# Fitting a minibinder to a viral tail protein

The target was a tail protein from a viral metagenome, possibly a single domain of it: MSDWTDTAKRLAAHPRFAWLDGMAVAVGSSSVRLSSVSATAFNRDGLDAPEYPCLTDWATVGVLLGMLHDAAPGMCFDEPDPHAYRCRAGMGSIAFTGVGRWPGTAVALVLLRVWGDAG

The starting binder was an 89-residue miniprotein: MRRRREALERERRELREAFEEILEEASPDLSEDEKRQIREAIDAAIRSNNPIARYYSFQLLTRFLSKKSGEDFSELFEYLQELRRRFSR

Here is the predicted structure of the unmutated complex.
């Protein structure tokens, strides 16, 4: 069990999460790259088994950053220390920071904070 | 609709070619596995229909390449922003 999968499952379970074109989906021990068609199908049909976005995948992180930009345009992302990715986003006077060993973990933590418990 | 799809396909091809040049410039500091993973990410970002997600994917890749090589790729980042503006309609 890796530290990013718990965060990925929390992200996938959030009511505001949507599968989007370009995301890599973890399915069992492999992954699948989504297209517009397959992302639409995943959103329509729901999850039959534990599936979650691959937070180690660069393109997935880019999609998540796009989602974060839509929700909180003042965000930033960097790697201040080796093996430590950092994402920060503001909503008005409130700022959220997420840190993780994986780039998608940092972004996902901020997304969860920006989206909140709204469900 | 046919013209828009053909223009989109041309845009994607041009972006891929530009990124391959950038990746080749950075290649002395990358393993073959890293190059392959980066190419996959570039291809996925180029295929995305979300121009903002494409922009952030490219920004991430440019920063990663800069960190791995120790070189400043800010000019490449500016070039990627210019490509985004040209194709973001």
């Amino acid at each position: 069990m890796s530290d990013w999968t718990d965060t990925a499952k929390r992200l996938a379970a959030h009511p505001r999460f949507a599968w989007l074109d370009g995301m890599a989906v973890a399915v069992g021990s492999s992954s699948v790259r989504l297209s517009s068609v397959s992302a639409t199908a995943f959103n329509r049909d729901g999850l039959d088994a534990p599936e979650y976005p691959c937070l180690t995948d660069w393109a997935t992180v880019g999609v998540l950053l796009g989602m974060l930009h839509d929700a909180a345009p003042g965000m930033c992302f960097d790697e201040p220390d080796p093996h430590a990715y950092r994402c920060r986003a503001g909503m008005g006077s409130i700022a959220f920071t997420g840190v993780g060993r994986w780039p998608g973990t940092a972004v996902a933590l901020v997304l969860l904070r920006v989206w909140g418990d709204a469900g | 609709m046919r013209r828009r799809r053909e223009a989109l396909e041309r845009e994607r091809r041009e972006l891929r070619e530009a990124f391959e040049e950038i990746l080749e410039e950075a290649s002395p500091d990358l393993s073959e596995d890293e190059k392959r993973q980066i190419r996959e990410a570039i291809d996925a970002a180029i295929r995305s229909n979300n121009p903002i997600a494409r922009y952030y994917s490219f920004q991430l890749l440019t920063r990663f390449l800069s960190k791995k090589s120790g070189e400043d790729f800010s000019e490449l980042f500016e070039y990627l922003q210019e490509l985004r503006r040209r194709f973001s309609r």

The target site combined a helical stretch, running from W58 through G62 and G66 to H69, with strand residues R33 and F77 and acidic loop residues D21, D57 and E79. Every structure and binding outcome here was computed, and none was measured.

Each step mutated the best design so far, called the template. The starting binder had no reliably predicted placement on the target, so its residues had no contacts to assign.

## The binder's second and third helices

The first step made E40R in binder helix 2, with Y56E and S57N in helix 3. The prediction was a regression from the template. No dependable complex emerged to explain why.

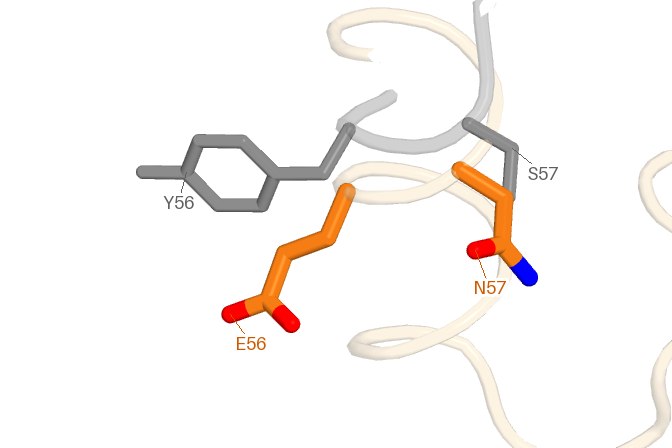
Binder mutations Y56E and S57N, with the old binder laid onto the new pose, old side chains gray and new ones orange; target residues, blue in these close-ups, are too distant to appear. Dashes in these pictures mark polar contacts in a single prediction; the text counts only contacts that most of the models share.

Step two combined E40R and R47Y in helix 2 with Y56F and L61E in helix 3. This variant was predicted to lower affinity. Its placement remained uncertain, leaving the cause open.

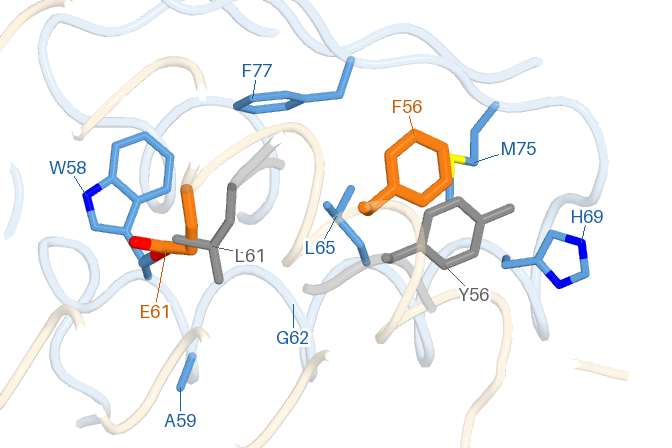
Binder Y56F and L61E with target W58, A59, G62, L65, H69, M75 and F77.

Step three tried neutral E40N alongside the aliphatic substitutions Y56L and F64I. Together they destabilized the modelled complex, and again no trustworthy interface appeared.

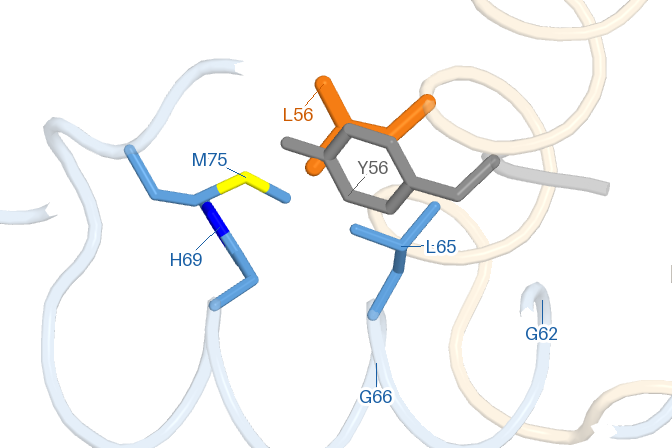
Binder Y56L with target G62, L65, G66, H69 and M75.

Step four put charges at hydrophobic binder positions, through A45R and L60E. Predicted binding came out weaker than the template's. Charges can be costly to bury, but without a settled pose that explanation stayed a guess.

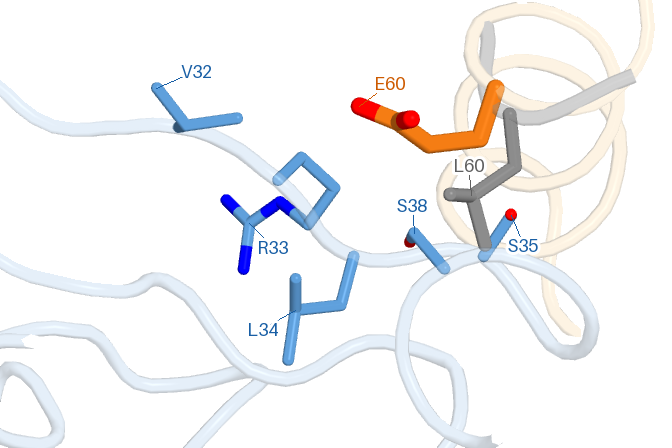
Binder L60E with target V32, R33, L34, S35 and S38, the old binder laid onto the new pose.

Step five paired A44N in helix 2 with N49Y in the following loop. Their effect was to reduce predicted binding. The binder still had no clear place on the target.

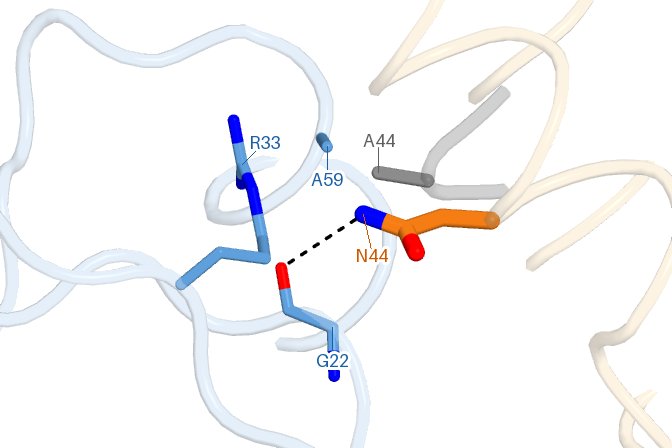
Binder A44N with target G22, R33 and A59.

Step six made E40S and A41S in helix 2 and A53G in helix 3. Predicted affinity improved greatly, and this became the template. A well-defined complex appeared, with binder S40 hydrogen-bonded to target R33. Binder S41 bonded to target D57 and the backbone of W58 and A59, while binder G53 grazed target G62 and V63. Small residues probably let the helices approach closely, though the mutations' separate contributions were unknown.

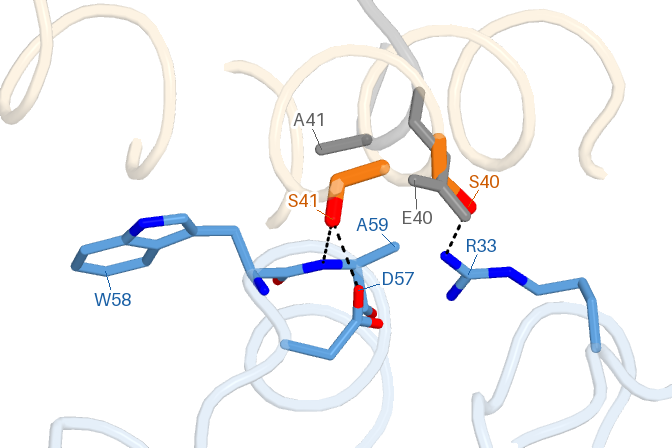
Binder A41S and E40S with target R33, D57, W58 and A59.

## Along the target helix from W58 to H69

Step seven made Y56F, S57F and L61M. Binder Y56 had lain along target G62, L65, G66, H69 and M75, hydrogen-bonding to H69. Binder S57 had bonded to target A59's backbone, and binder L61 had rested against target W58.

The prediction fell short of the template. Binder F56 and M61 kept their packing, and F57 met target W58 and A59, but neither phenylalanine could supply the old hydrogen bonds. Binder N50 gained contact with target D21, while the binder's S40 and K67 lost their respective hydrogen bond to target R33 and salt bridge to target E79. The missing polar contacts plausibly outweighed the gains.

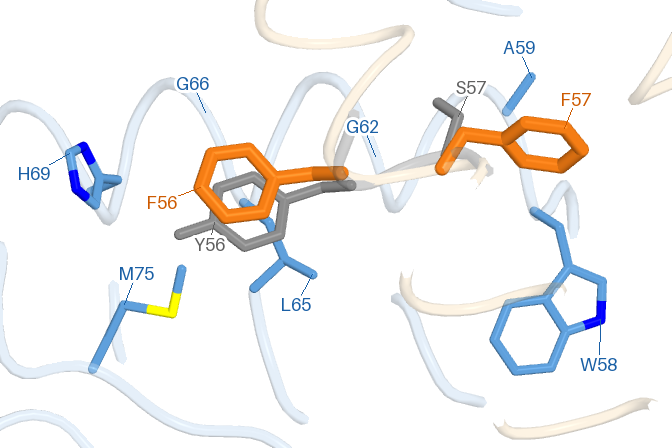
Binder Y56F and S57F with target W58, A59, G62, L65, G66, H69 and M75.

Step eight combined S41R, I52M, Y56H and R89K. Binder S41 had bonded around target D57, binder I52 and Y56 had touched target H69, and R89 had no lasting partner. The variant was classed as sharply lowering predicted affinity. The pose became unreliable, perhaps because arginine could not fit the serine's space, even with an acid nearby.

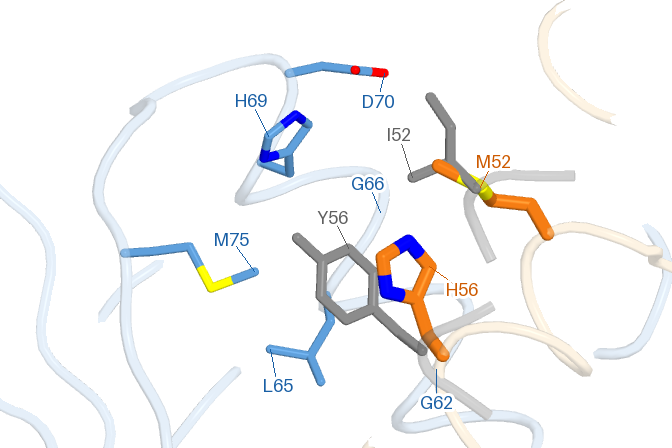
Binder Y56H and I52M with target G62, L65, G66, H69, D70 and M75.

Step nine shortened side chains with Q37N and L60V. Binder Q37 had hydrogen-bonded to target T56, and binder L60 had packed against target W58, V61, L65 and F77. The pair stabilized the modelled complex and was carried forward. Binder N37 now bonded to target D57, and binder V60 retained W58 and F77, although binder K67 lost its salt bridge. Shorter side chains may have seated the helices better despite the reduced packing.

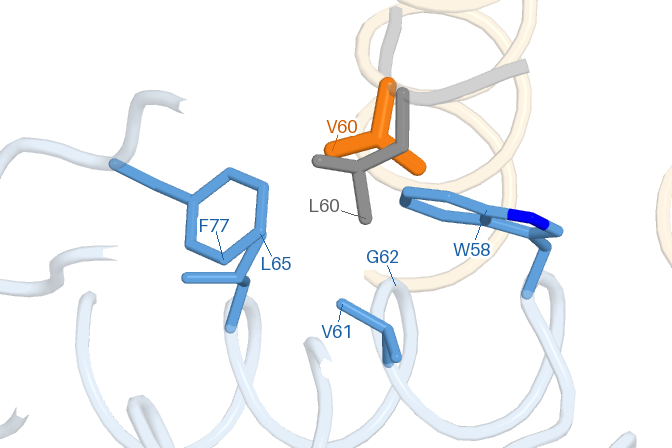
Binder L60V with target W58, V61, G62, L65 and F77.

Step ten made S41Y, N50Q and G53A. Binder S41 had nestled against target D57, W58 and A59. Binder N50 had brushed target L20, D21 and V63, and binder G53 target G62 and V63. Predicted binding came out far weaker, with no secure placement. Every replacement was larger, suggesting crowding.

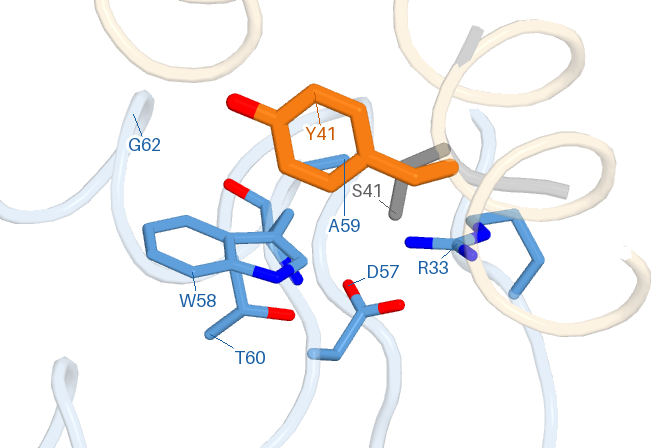
Binder S41Y, laid onto the earlier design's pose, with target R33, D57, W58, A59, T60 and G62.

## The flanks near target R33, D21 and E79

Step eleven tried A44S, S48V, F64M and K67L. In the template, these binder positions had respectively packed against target R33, skimmed D21, packed against W58 and bonded to E79's backbone. The effect was a steep reduction in predicted binding, and the pose was no longer dependable. Leucine could not replace lysine's hydrogen bond, and losing the aromatic ring beside target W58 may also have hurt.

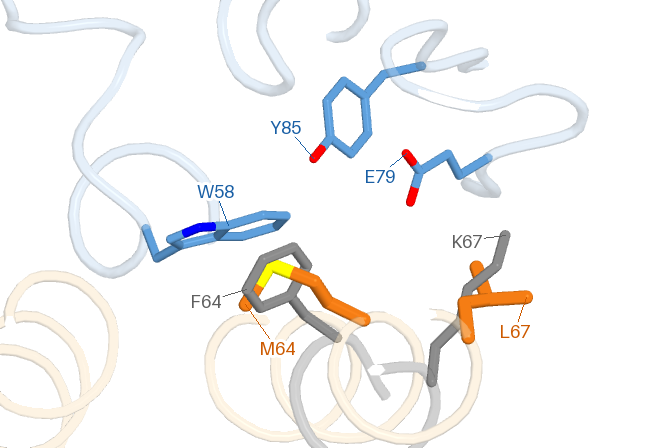
Binder F64M and K67L with target W58, E79 and Y85.

Step twelve made R47E, I52L and R63E. Binder R47 had no consistent partner, I52 had touched target G66, and R63 had only grazed target F77. Predicted affinity improved, giving a new template. Binder L52 packed against target H69, while neither glutamate made a lasting contact. Leucine's shape or helix preference may have helped, as might the changed charge, but the contacts did not settle it.

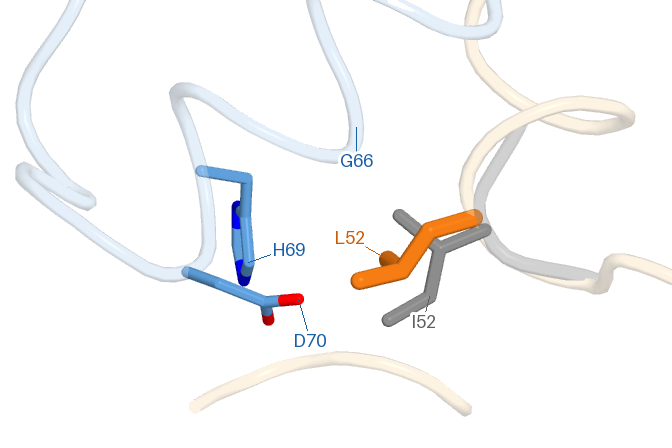
Binder I52L with target G66, H69 and D70.

Step thirteen combined E34Y, N37V, N49D and N50D. Binder E34 had no regular contact, while N37 had bonded to target D57 and W58's backbone. Binder N49 had bonded through its backbone to target D21, which N50 also brushed. The prediction was a large regression, without a reliable pose. Valine lacked asparagine's hydrogen-bonding group, and the new aspartates could have repelled target D21.

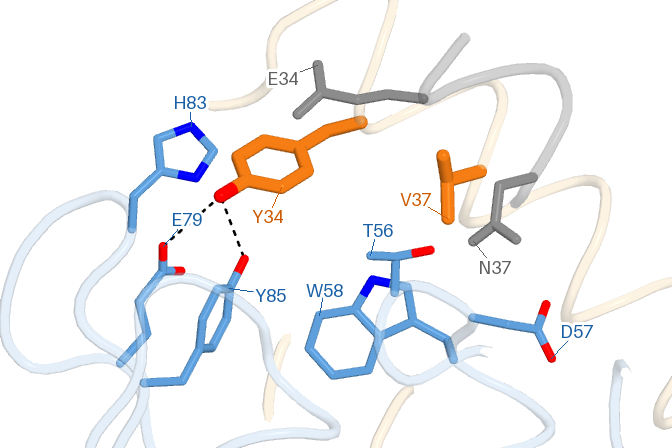
Binder N37V and E34Y with target T56, D57, W58, E79, H83 and Y85.

## The helix faces around target W58 and G62

Step fourteen made E34P, G53S and L61R. Binder E34 had no steady partner, G53 had skimmed target G62 and V63, and L61 had leaned on target W58. This variant was predicted to lower affinity greatly, and its placement was uncertain. Proline may have disturbed helix 2, serine may have crowded the interface, or arginine may have suited the hydrophobic contact poorly.

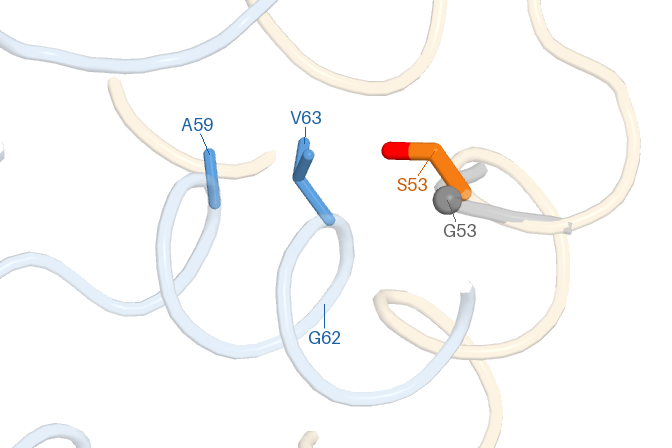
Binder G53S with target A59, G62 and V63.

Step fifteen tried S48D, Y56M and L61Y. Binder S48 had lightly touched target D21, Y56 had covered the target helix and bonded to its H69, and L61 had met target W58. The modelled complex was heavily destabilized and lost its defined pose. Methionine offered neither ring nor hydroxyl, and another acid near target D21 was a further possible cost.

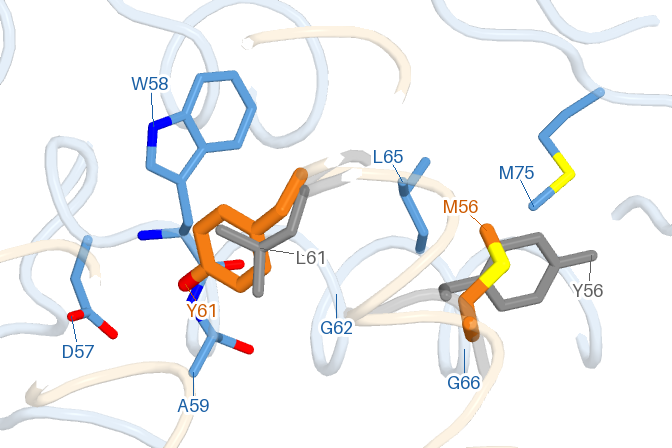
Binder Y56M and L61Y, laid onto the earlier design's pose, with target D57, W58, A59, G62, L65, G66 and M75.

Step sixteen made N37W, V60G and L61M. All three binder positions had contacted target W58, with N37 also bonding to target D57 and V60 reaching target F77. Predicted binding came out much weaker, with no trustworthy pose. Tryptophan probably overfilled a polar spot, while glycine removed packing and could have loosened helix 3.

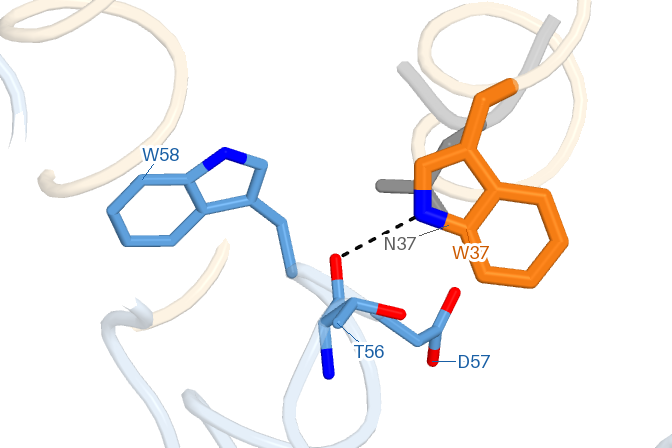
Binder N37W with target T56, D57 and W58.

Step seventeen combined S41I, Y56L and L61Y. Binder S41 had hydrogen-bonded to target D57 and A59, binder Y56 to target H69, and binder L61 had packed against target W58. The effect was to cut predicted binding severely, leaving the placement unresolved. Removing the hydroxyls at 41 and 56 was a plausible cause, as was added bulk at 41 or 61.

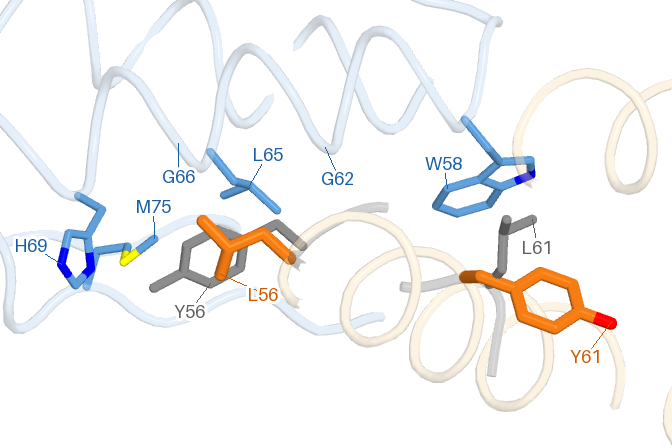
Binder Y56L and L61Y, laid onto the earlier design's pose, with target W58, G62, L65, G66, H69 and M75.

## The edges by target E79 and D70

Step eighteen made D33G, L61M, T62A and K68R. Of these binder residues, only L61 had a consistent contact, with target W58. Predicted affinity improved, and the variant became the template. Binder R68 formed a salt bridge with target E79, M61 stayed against target W58, and L52 additionally reached target G66. Binder G33 and A62 made no lasting contacts. Arginine's reach was an attractive explanation, though it was never tested alone. L61M had also appeared in losing variants, so its own effect was unclear.

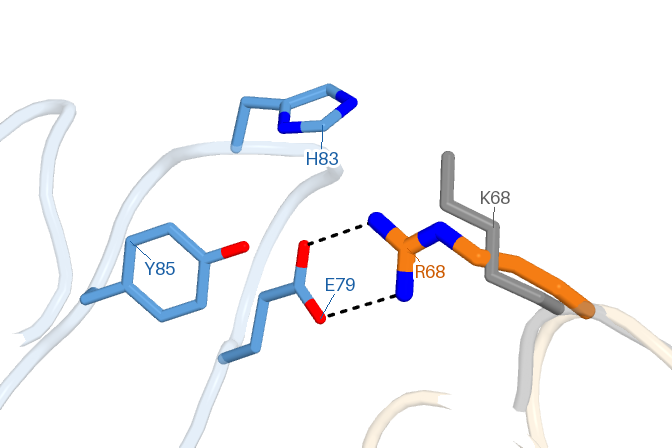
Binder K68R with target E79, H83 and Y85.

Step nineteen made L52E, G53S and K67R. Binder L52 had packed against target G66 and H69, G53 had grazed target G62 and V63, and K67 had bonded to target E79's backbone. The prediction was a large regression from the template.

Yet contacts were added: binder R67 formed a salt bridge with target E79, E52 bonded to target H69, and S53 pressed on target V63. However, binder E52 also sat near the like-charged target D70, and binder N37 traded its bonds to target D57 and W58 for one to T56's backbone. Repulsion and a shifted fit probably outweighed the additions.

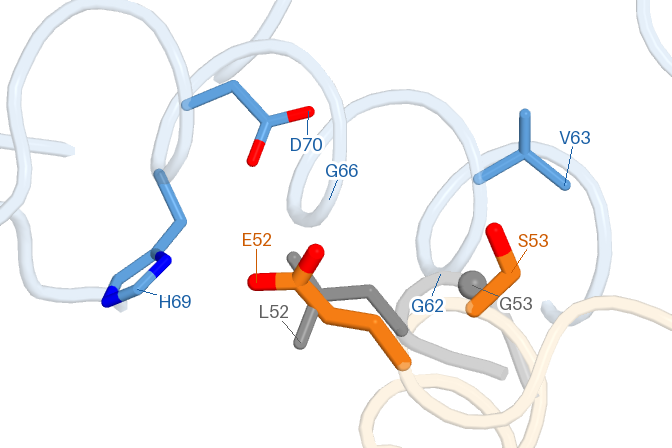
Binder L52E and G53S with target G62, V63, G66, H69 and D70.

## What this target wants

The best design came from step eighteen and retained the mutations of steps six, nine and twelve. It had a confidently modelled interface and was predicted to bind far better than the start.

Its sequence was: MRRRREALERERRELREAFEEILEEASPDLSEGEKRNIRSSIDAAIESNNPLGRYYSFQVMAEFLSKRSGEDFSELFEYLQELRRRFSR

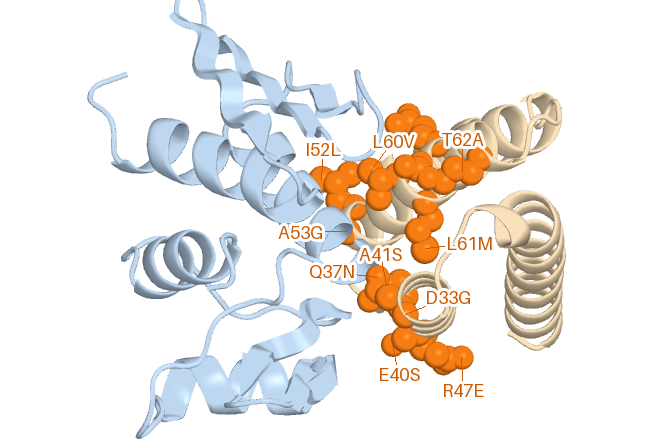
The whole final complex, with the target pale blue, the binder pale orange and side chains that differ from the start as orange spheres.

The predictions favored compact polar residues on binder helix 2: N37 and S41 bonding to target D57 and the neighboring backbone, and S40 bonding to target R33, with A44 packed alongside. In the loop, binder N49's backbone engaged target D21.

On binder helix 3, they favored leucine at 52, glycine at 53 and tyrosine at 56, whose ring lay over the target's glycine-bearing helix and whose hydroxyl met target H69. Binder S57 bonded to target A59's backbone. Hydrophobic binder V60, M61 and F64 gathered around target W58, while basic K67 and R68 engaged target E79.

The predictions disfavored bulk at binder 41, any side chain tried at 53, hydrophobic replacements at 37, loss of Y56, and acids near target D21 or D70. Because mutations always came in groups, these preferences remained inferences, but they pointed toward a close fit with well-placed hydrogen bonds.